# Substitutions in a minibinder against a Brevundimonas HPt domain-containing protein

The target was an HPt domain-containing protein from Brevundimonas.

Target sequence: MKPDPLAPLRTKFRERTIDDAQRLRDAAAAGDRGRPDAERIVHGLAGSAGMFGFEDLGDAAGALDRRFAERNPPSREEILALAARIERALGRHS

Starting binder sequence: EFPDRPLSPEEVRRYIEEGARAYGADDPRLDDYYYDLKQALKRAGASPEERRRQRETALEIIAAQ

Predicted starting complex, target first:
């Protein structure tokens, strides 16, 4: 079986998105100062996750993305819940 | 830059190709185009299997850049 030519893209997505989970936790801890970072991460994930086969994660991010667009930002707990969802879906295993 | 009118999945894939060529295949700015592709496929009524296939086609285009 030939190597998967998409594997480098999938690997980059996983690495970036795992980092994004920690960045969401940091943004939640920073309160209002972290909101712009949370918004950027949520918006990117709403676009990318379904692309790489994580449709449910992308839908969850999309719901929060709409909250930012409506000027009704997600609560800290909702941001942390998204971070936990990322970790369950893509979490580092050792 | 981009029209506000709805885009077809084919139009969005063309923008993805141009963006990957301009910015690189792993650039986060492509996420907006990925979002647009997701929405265009939903508007077209694509099944989950068709959406997966169309997204894989888009990734192959990106990888070829």
């Amino acid at each position: 079986m030939k190597p998967d030519p998409l594997a480098p893209l999938r690997t980059k997505f996983r690495e970036r998105t795992i980092d994004d989970a920690q960045r969401l936790r940091d943004a939640a801890a920073a309160g209002d100062r972290g909101r712009p970072d949370a918004e950027r991460i949520v918006h990117g994930l709403a676009g990318s996750a379904g692309m790489f086969g994580f449709e449910d994660l992308g839908d969850a991010a999309g719901a929060l993305d709409r909250r930012f667009a409506e000027r009704n930002p997600p609560s800290r707990e909702e941001i942390l819940a998204l971070a936990a969802r990322i970790e369950r879906a893509l979490g580092r295993h050792s | 830059e981009f029209p506000d009118r709805p885009l077809s999945p084919e139009e969005v894939r063309r923008y993805i190709e141009e963006g990957a060529r301009a910015y690189g295949a792993d650039d986060p700015r492509l996420d907006d185009y990925y979002y647009d592709l997701k929405q265009a496929l939903k508007r077209a009524g694509a099944s989950p299997e068709e959406r997966r296939r169309q997204r894989e086609t888009a990734l192959e285009i990106i990888a070829a850049q």

All structures and outcomes described here came from computation, and none was measured experimentally.

## Trial 1: D to T at position 26, Y to M at position 35, E to K at position 60

This variant ranked lower than the starting binder, the first reference. Binder D26, in a loop, had formed a salt bridge with target K12, while Y35 on helix 2 lay against target A46 and G47. The variant could not be placed reliably, so blaming the lost charge or ring remained an inference.

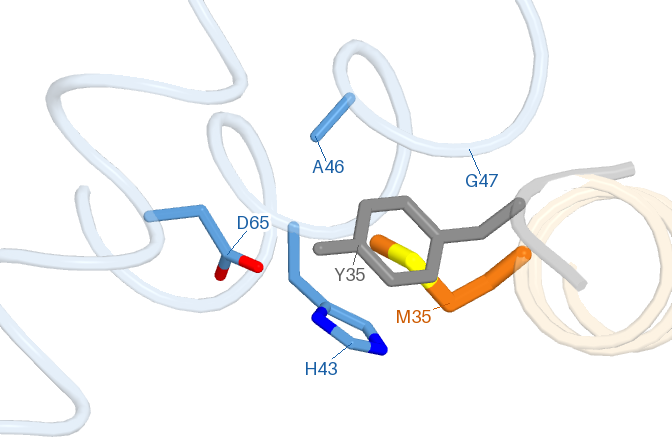
Y to M at position 35, with the old side chain gray, the new one orange, and target H43, A46, G47 and D65 blue. Each close-up shows one of several predicted models, with close polar atoms joined by dashes; the text goes by what most predictions agree on, which may be fewer bonds.

## Trial 2: P to E at position 28, E to L at position 60, A to I at position 63

These substitutions were predicted to impair binding. Binder P28 on helix 2 had only grazed target R16, and E60 and A63 on helix 3 had brushed the region around target L6. Such marginal contacts did not explain the decline, and the variant's placement was uncertain.

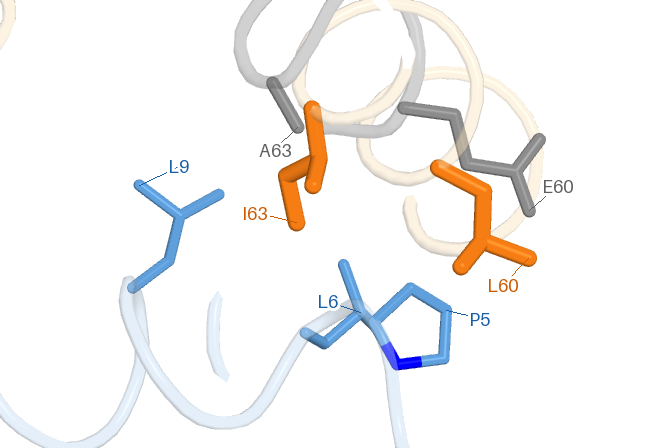
A to I at position 63 and E to L at position 60, with target P5, L6 and L9.

## Trial 3: E to R at position 56, T to S at position 57, I to V at position 62

Predicted affinity rose sharply, and this variant became the reference. On binder helix 3, E56 had lacked a stable contact, whereas R56 rested against target L6. Arginine's long aliphatic stem may have covered that leucine well enough to offset repulsion from nearby target R10.

Binder V62 kept the contact with target L9, position 57 still had no lasting partner, and R55 lost its hydrogen bond to the backbone of target G50. R56 was a plausible source of the gain but was not tested alone.

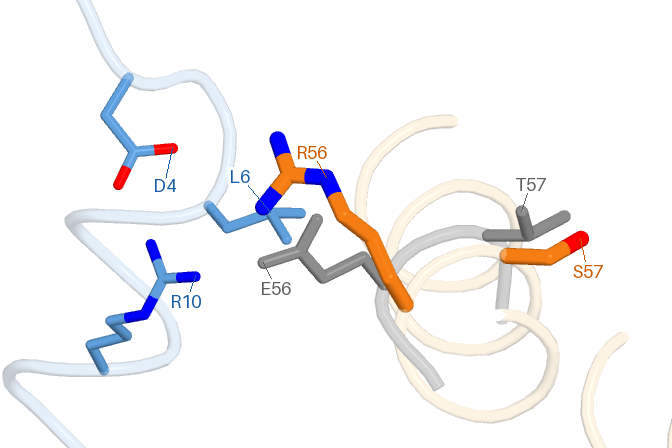
E to R at position 56 and T to S at position 57, with target D4, L6 and R10.

## Trial 4: Y to H at position 35, R to M at position 55, A to L at position 58

The combination was computed to be strongly unfavorable. In the reference, binder Y35 covered target H43, A46 and G47 and hydrogen-bonded to D65. On binder helix 3, R55 lay over target G50 and M51 and paired with target E55, while A58 skimmed M51. No dependable complex emerged to show whether lost polar contacts or added bulk mattered more.

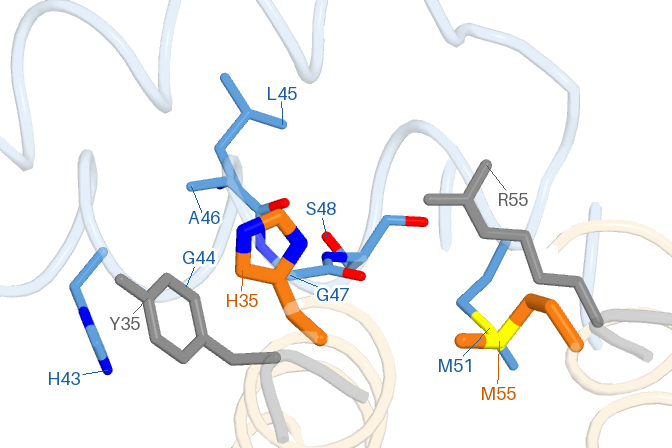
Y to H at position 35 and R to M at position 55, overlaid on the reference pose, with target H43 through S48 and M51.

## Trial 5: A to D at position 25, P to Y at position 28, D to L at position 31

This design was predicted to bind far worse, and its orientation was unresolved. Binder A25 and P28 had only brushed target L9 and R16, respectively. D31 on helix 2, however, had formed a salt bridge with target R16 and sat against G44. Leucine could not supply that charge, making it the likeliest cause.

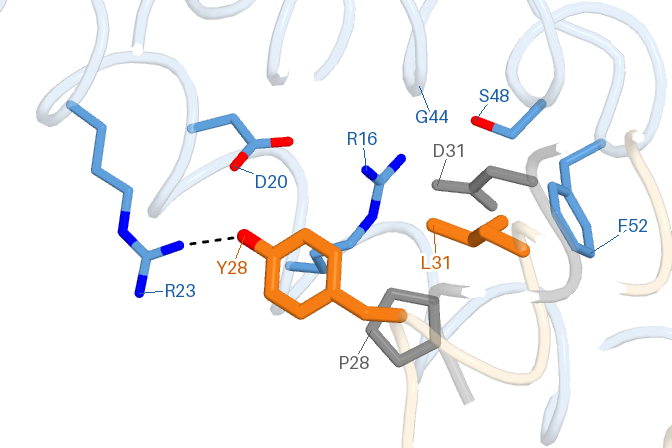
D to L at position 31 and P to Y at position 28, with target residues including R16, G44 and S48.

## Trial 6: K to F at position 38, R to A at position 56, A to M at position 58

Predicted affinity fell steeply. Binder K38 on helix 2 had donated hydrogen bonds to the backbone of target A46 and G58, which a phenyl ring cannot do. The arginine covering target L6 was also removed. Either loss could have contributed, but the modelled complex was too uncertain to tell.

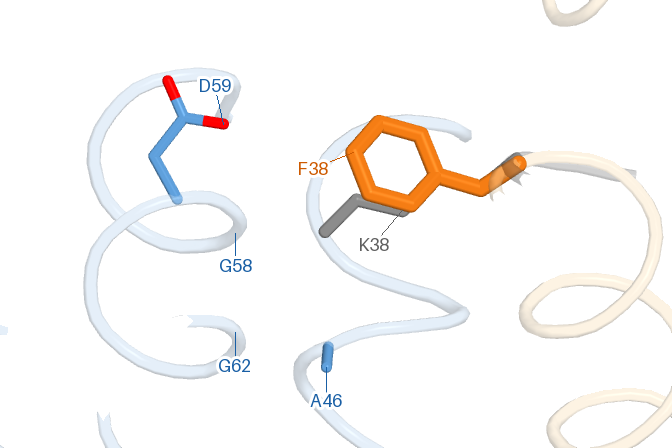
K to F at position 38, with target A46, G58, D59 and G62.

## Trial 7: P to Y at position 28, D to S at position 31, Y to S at position 35

The variant ranked far lower and had no trustworthy binding mode. The serines removed both the charge that paired with target R16 and the ring that covered target H43, A46 and G47. Small polar side chains were probably poor replacements, though the new tyrosine may have contributed too.

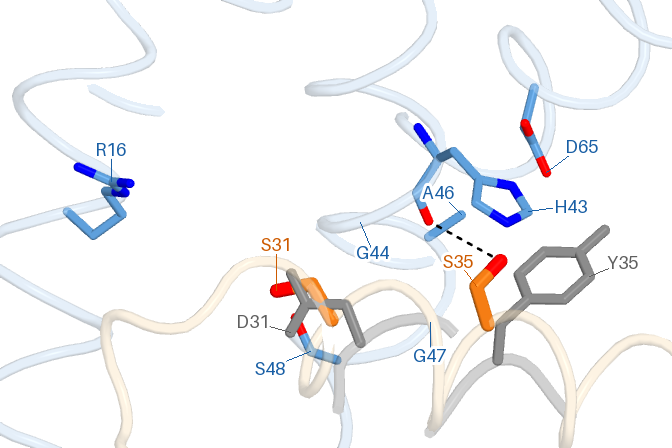
Y to S at position 35 and D to S at position 31, with target residues including R16, H43, G47 and D65.

## Trial 8: A to L at position 25, Y to N at position 35, R to Q at position 55

These substitutions were predicted to impair binding severely. Asparagine lacked the surface and reach that binder Y35 had offered target H43, A46, G47 and D65, and neutral glutamine could not form a salt bridge with target E55. Without a credible pose, both explanations stayed tentative.

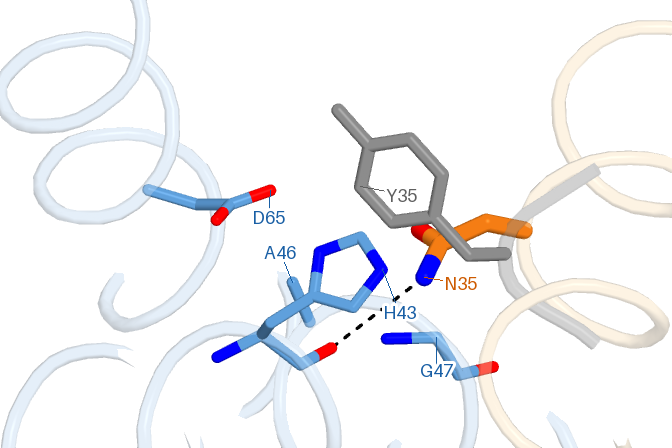
Y to N at position 35, with target H43, A46, G47 and D65.

## Trial 9: G to A at position 19

This substitution was computed to be favorable and was carried into the reference. Neither residue at this site on binder helix 1 made a persistent target contact, so contacts did not explain the gain. Alanine favors helices more than glycine does and may have steadied the fold.

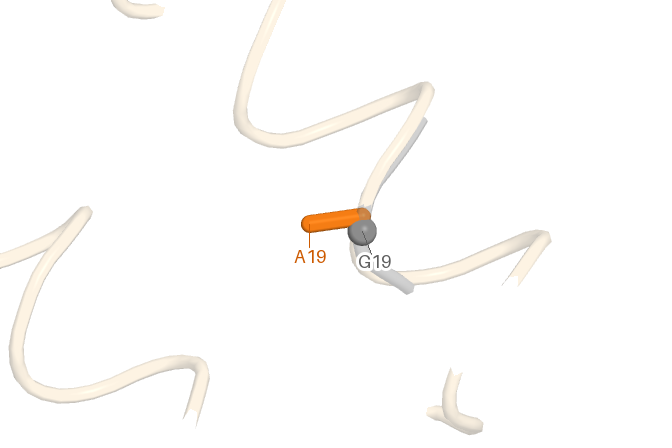
G to A at position 19, with no target residue near enough to show.

## Trial 10: E to A at position 17, R to A at position 55, R to A at position 56

The variant was predicted to bind worse. Binder A55 kept the contact with target M51 but not G50, and A56 scarcely reached target L6. Position 17 stayed out of the interface, while binder R51 gained a salt bridge with target E55. Reduced packing along helix 3 may have outweighed that bridge.

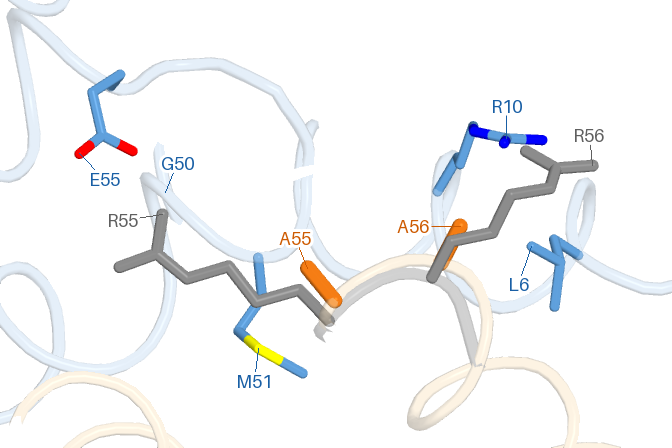
R to A at positions 55 and 56, with target L6, R10, G50, M51 and E55.

## Trial 11: A to Y at position 25, P to L at position 28, D to L at position 32

This set ranked far below the reference. Binder A25, P28 and D32 had made only glancing contact with target L9, R16 and H43, respectively. Those contacts did not account for so large a drop, and the more hydrophobic variant could not be positioned with confidence.

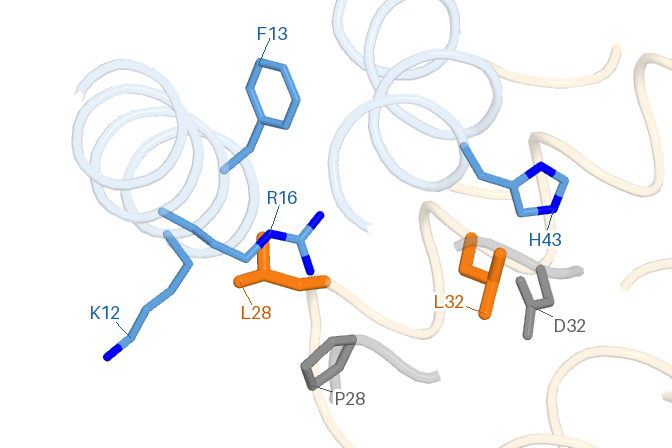
P to L at position 28 and D to L at position 32, overlaid on the reference pose, with target K12, F13, R16 and H43.

## Trial 12: D to W at position 31, Y to F at position 34, K to Y at position 38

Predicted affinity fell greatly, and no reliable pose remained. Aromatic rings replaced binder D31, the partner of target R16, and K38, which had hydrogen-bonded to the target backbone. These seemed more disruptive than removing the hydroxyl from Y34, the helix 2 residue lying across target G47, S48 and M51.

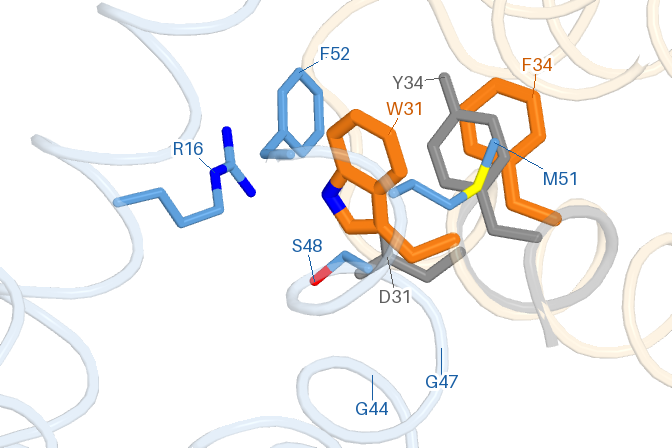
D to W at position 31 and Y to F at position 34, with target residues including R16, G44, G47 and M51.

## Trial 13: D to I at position 31

On its own, this substitution was computed to be highly unfavorable. It removed the salt bridge to target R16, put a branched hydrocarbon where aspartate had fitted against target G44, and left the binder's placement unclear. Together with the leucine, serine and tryptophan variants, it suggested that this site needed a compact acidic side chain.

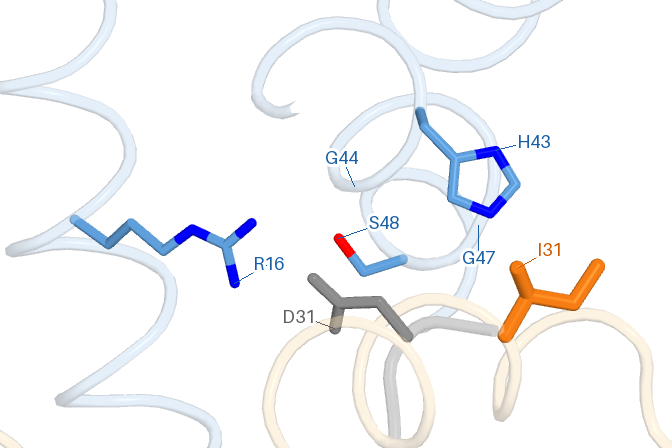
D to I at position 31, with target R16, H43, G44, G47 and S48.

## Trial 14: A to Y at position 63

The tyrosine variant ranked lower. Near the end of binder helix 3, the ring settled against target L6, P8 and L9, a patch alanine had hardly reached. Binder V62, however, lost its contact with L9. The larger residue may have displaced packing more useful than its own.

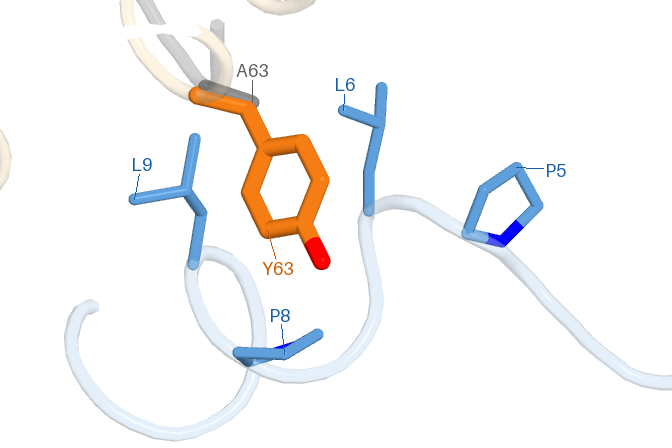
A to Y at position 63, with target P5, L6, P8 and L9.

## Trial 15: A to P at position 25, D to R at position 36, R to A at position 55

This combination was predicted to improve binding and became the reference. Binder P25 still only grazed target L9, position 36 on helix 2 had no consistent partner, and A55 retained target M51 while losing G50.

These contacts did not explain the gain, although proline may have stiffened the loop. Because A55 was tolerated here, the decline in trial 10 pointed more toward the loss of R56.

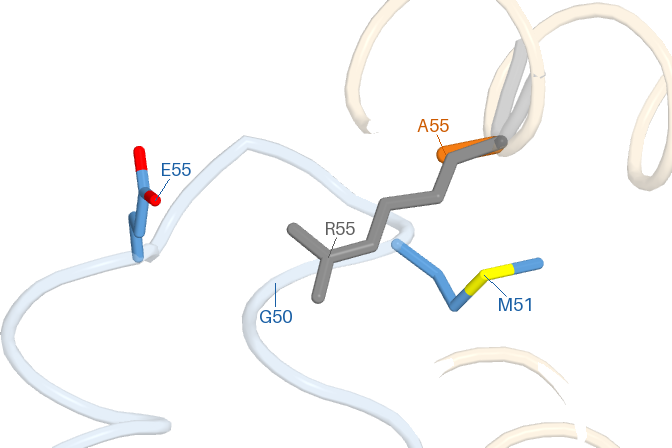
R to A at position 55, with target G50, M51 and E55.

## Trial 16: K to R at position 38

Predicted affinity fell. In this reference, binder K38 formed both a salt bridge with target D59 and a hydrogen bond to the backbone of target A46. Arginine kept only the bridge, suggesting that lysine's smaller charged tip fitted better between the two partners.

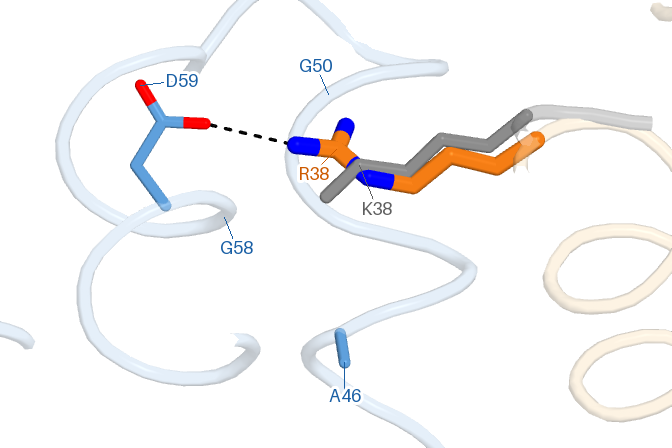
K to R at position 38, with target A46, G50, G58 and D59.

## Trial 17: E to R at position 18, Y to F at position 34, R to E at position 56

The design was predicted to bind much worse. Binder position 18 remained outside the interface, and F34 preserved the contacts with target G47, S48 and M51. E56 lost the contact with target L6, although its charge might have seemed better suited to target R10. This again implicated packing at position 56, without excluding a cost from the other substitutions.

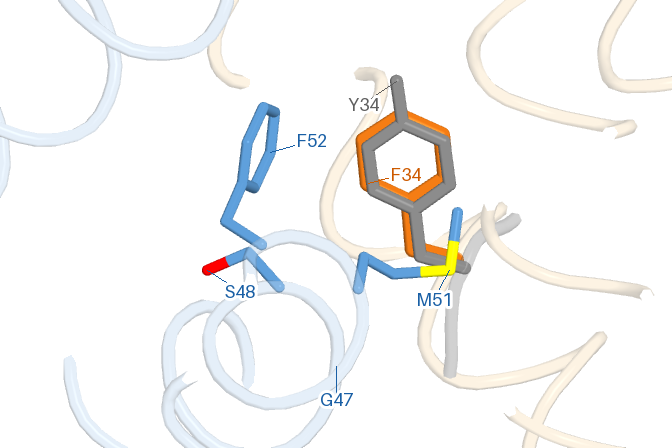
Y to F at position 34, with target G47, S48, M51 and F52.

## Trial 18: Y to A at position 35

Removing the ring was computed to be unfavorable. Binder Y35 had covered target H43, A46 and G47, whereas alanine only skimmed H43 and G47. Glycine leaves the target's helical backbone exposed, and a broad, flat ring probably suited that shallow surface.

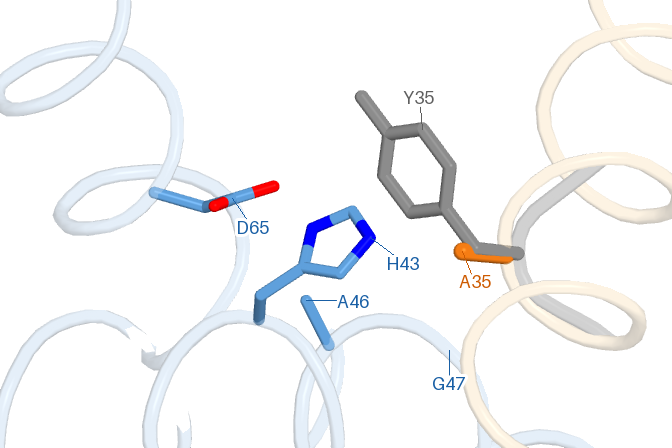
Y to A at position 35, with target H43, A46, G47 and D65.

## Trial 19: R to L at position 13

Predicted affinity was essentially unchanged, and the reference was kept. Neither side chain at this site on binder helix 1 engaged the target consistently, which fitted the neutral result.

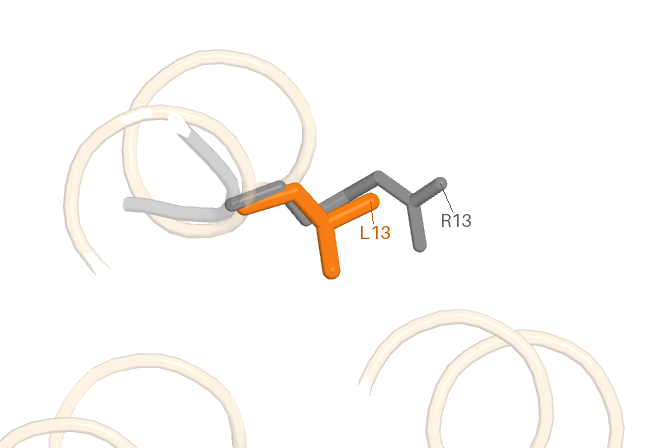
R to L at position 13, with no target residue close enough to draw.

## The resulting design

The overall best design came from trial 15 and ranked far higher than the start. It carried the substitutions from trials 3, 9 and 15, giving A19, P25, R36, A55, R56, S57 and V62.

Final sequence: EFPDRPLSPEEVRRYIEEAARAYGPDDPRLDDYYYRLKQALKRAGASPEERRRQARSALEIVAAQ

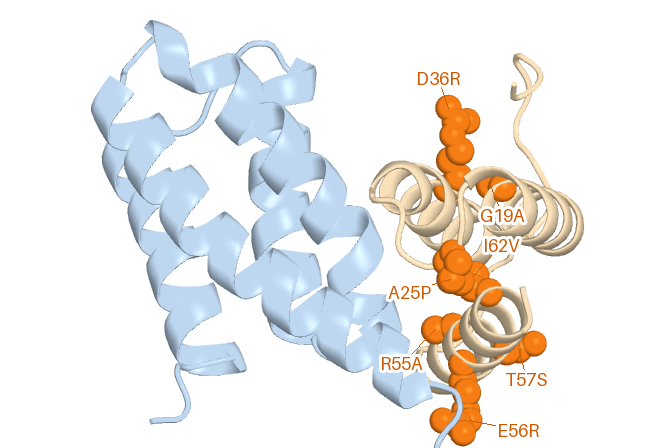
The final complex, with the target pale blue, the binder pale orange, and side chains differing from the start as orange spheres.

## What the predictions favored

On binder helix 2, the predictions favored aromatic packing flanked by charge pairs. Single substitutions supported aspartate at position 31 facing target R16, tyrosine at 35 over target H43, A46 and G47, and lysine at 38 reaching target D59 and the A46 backbone. Binder Y34 and L37 covered target M51, and D32 hydrogen-bonded to target H43.

On helix 3, they favored aliphatic surface against the target's hydrophobic patch: the long stem of R56 on target L6, V62 on target L9, and L59, which was never varied, on target L6, L9, M51 and F52. Alanine sufficed at position 55 in the final design, where binder R51 and R52 paired with target E55. Away from the interface, alanine was preferred to glycine at position 19.

The predictions argued against removing the binder's charge at position 31 or ring at 35, using arginine at 38, placing a bulky ring at 63 and, less directly, shortening the side chain at 56.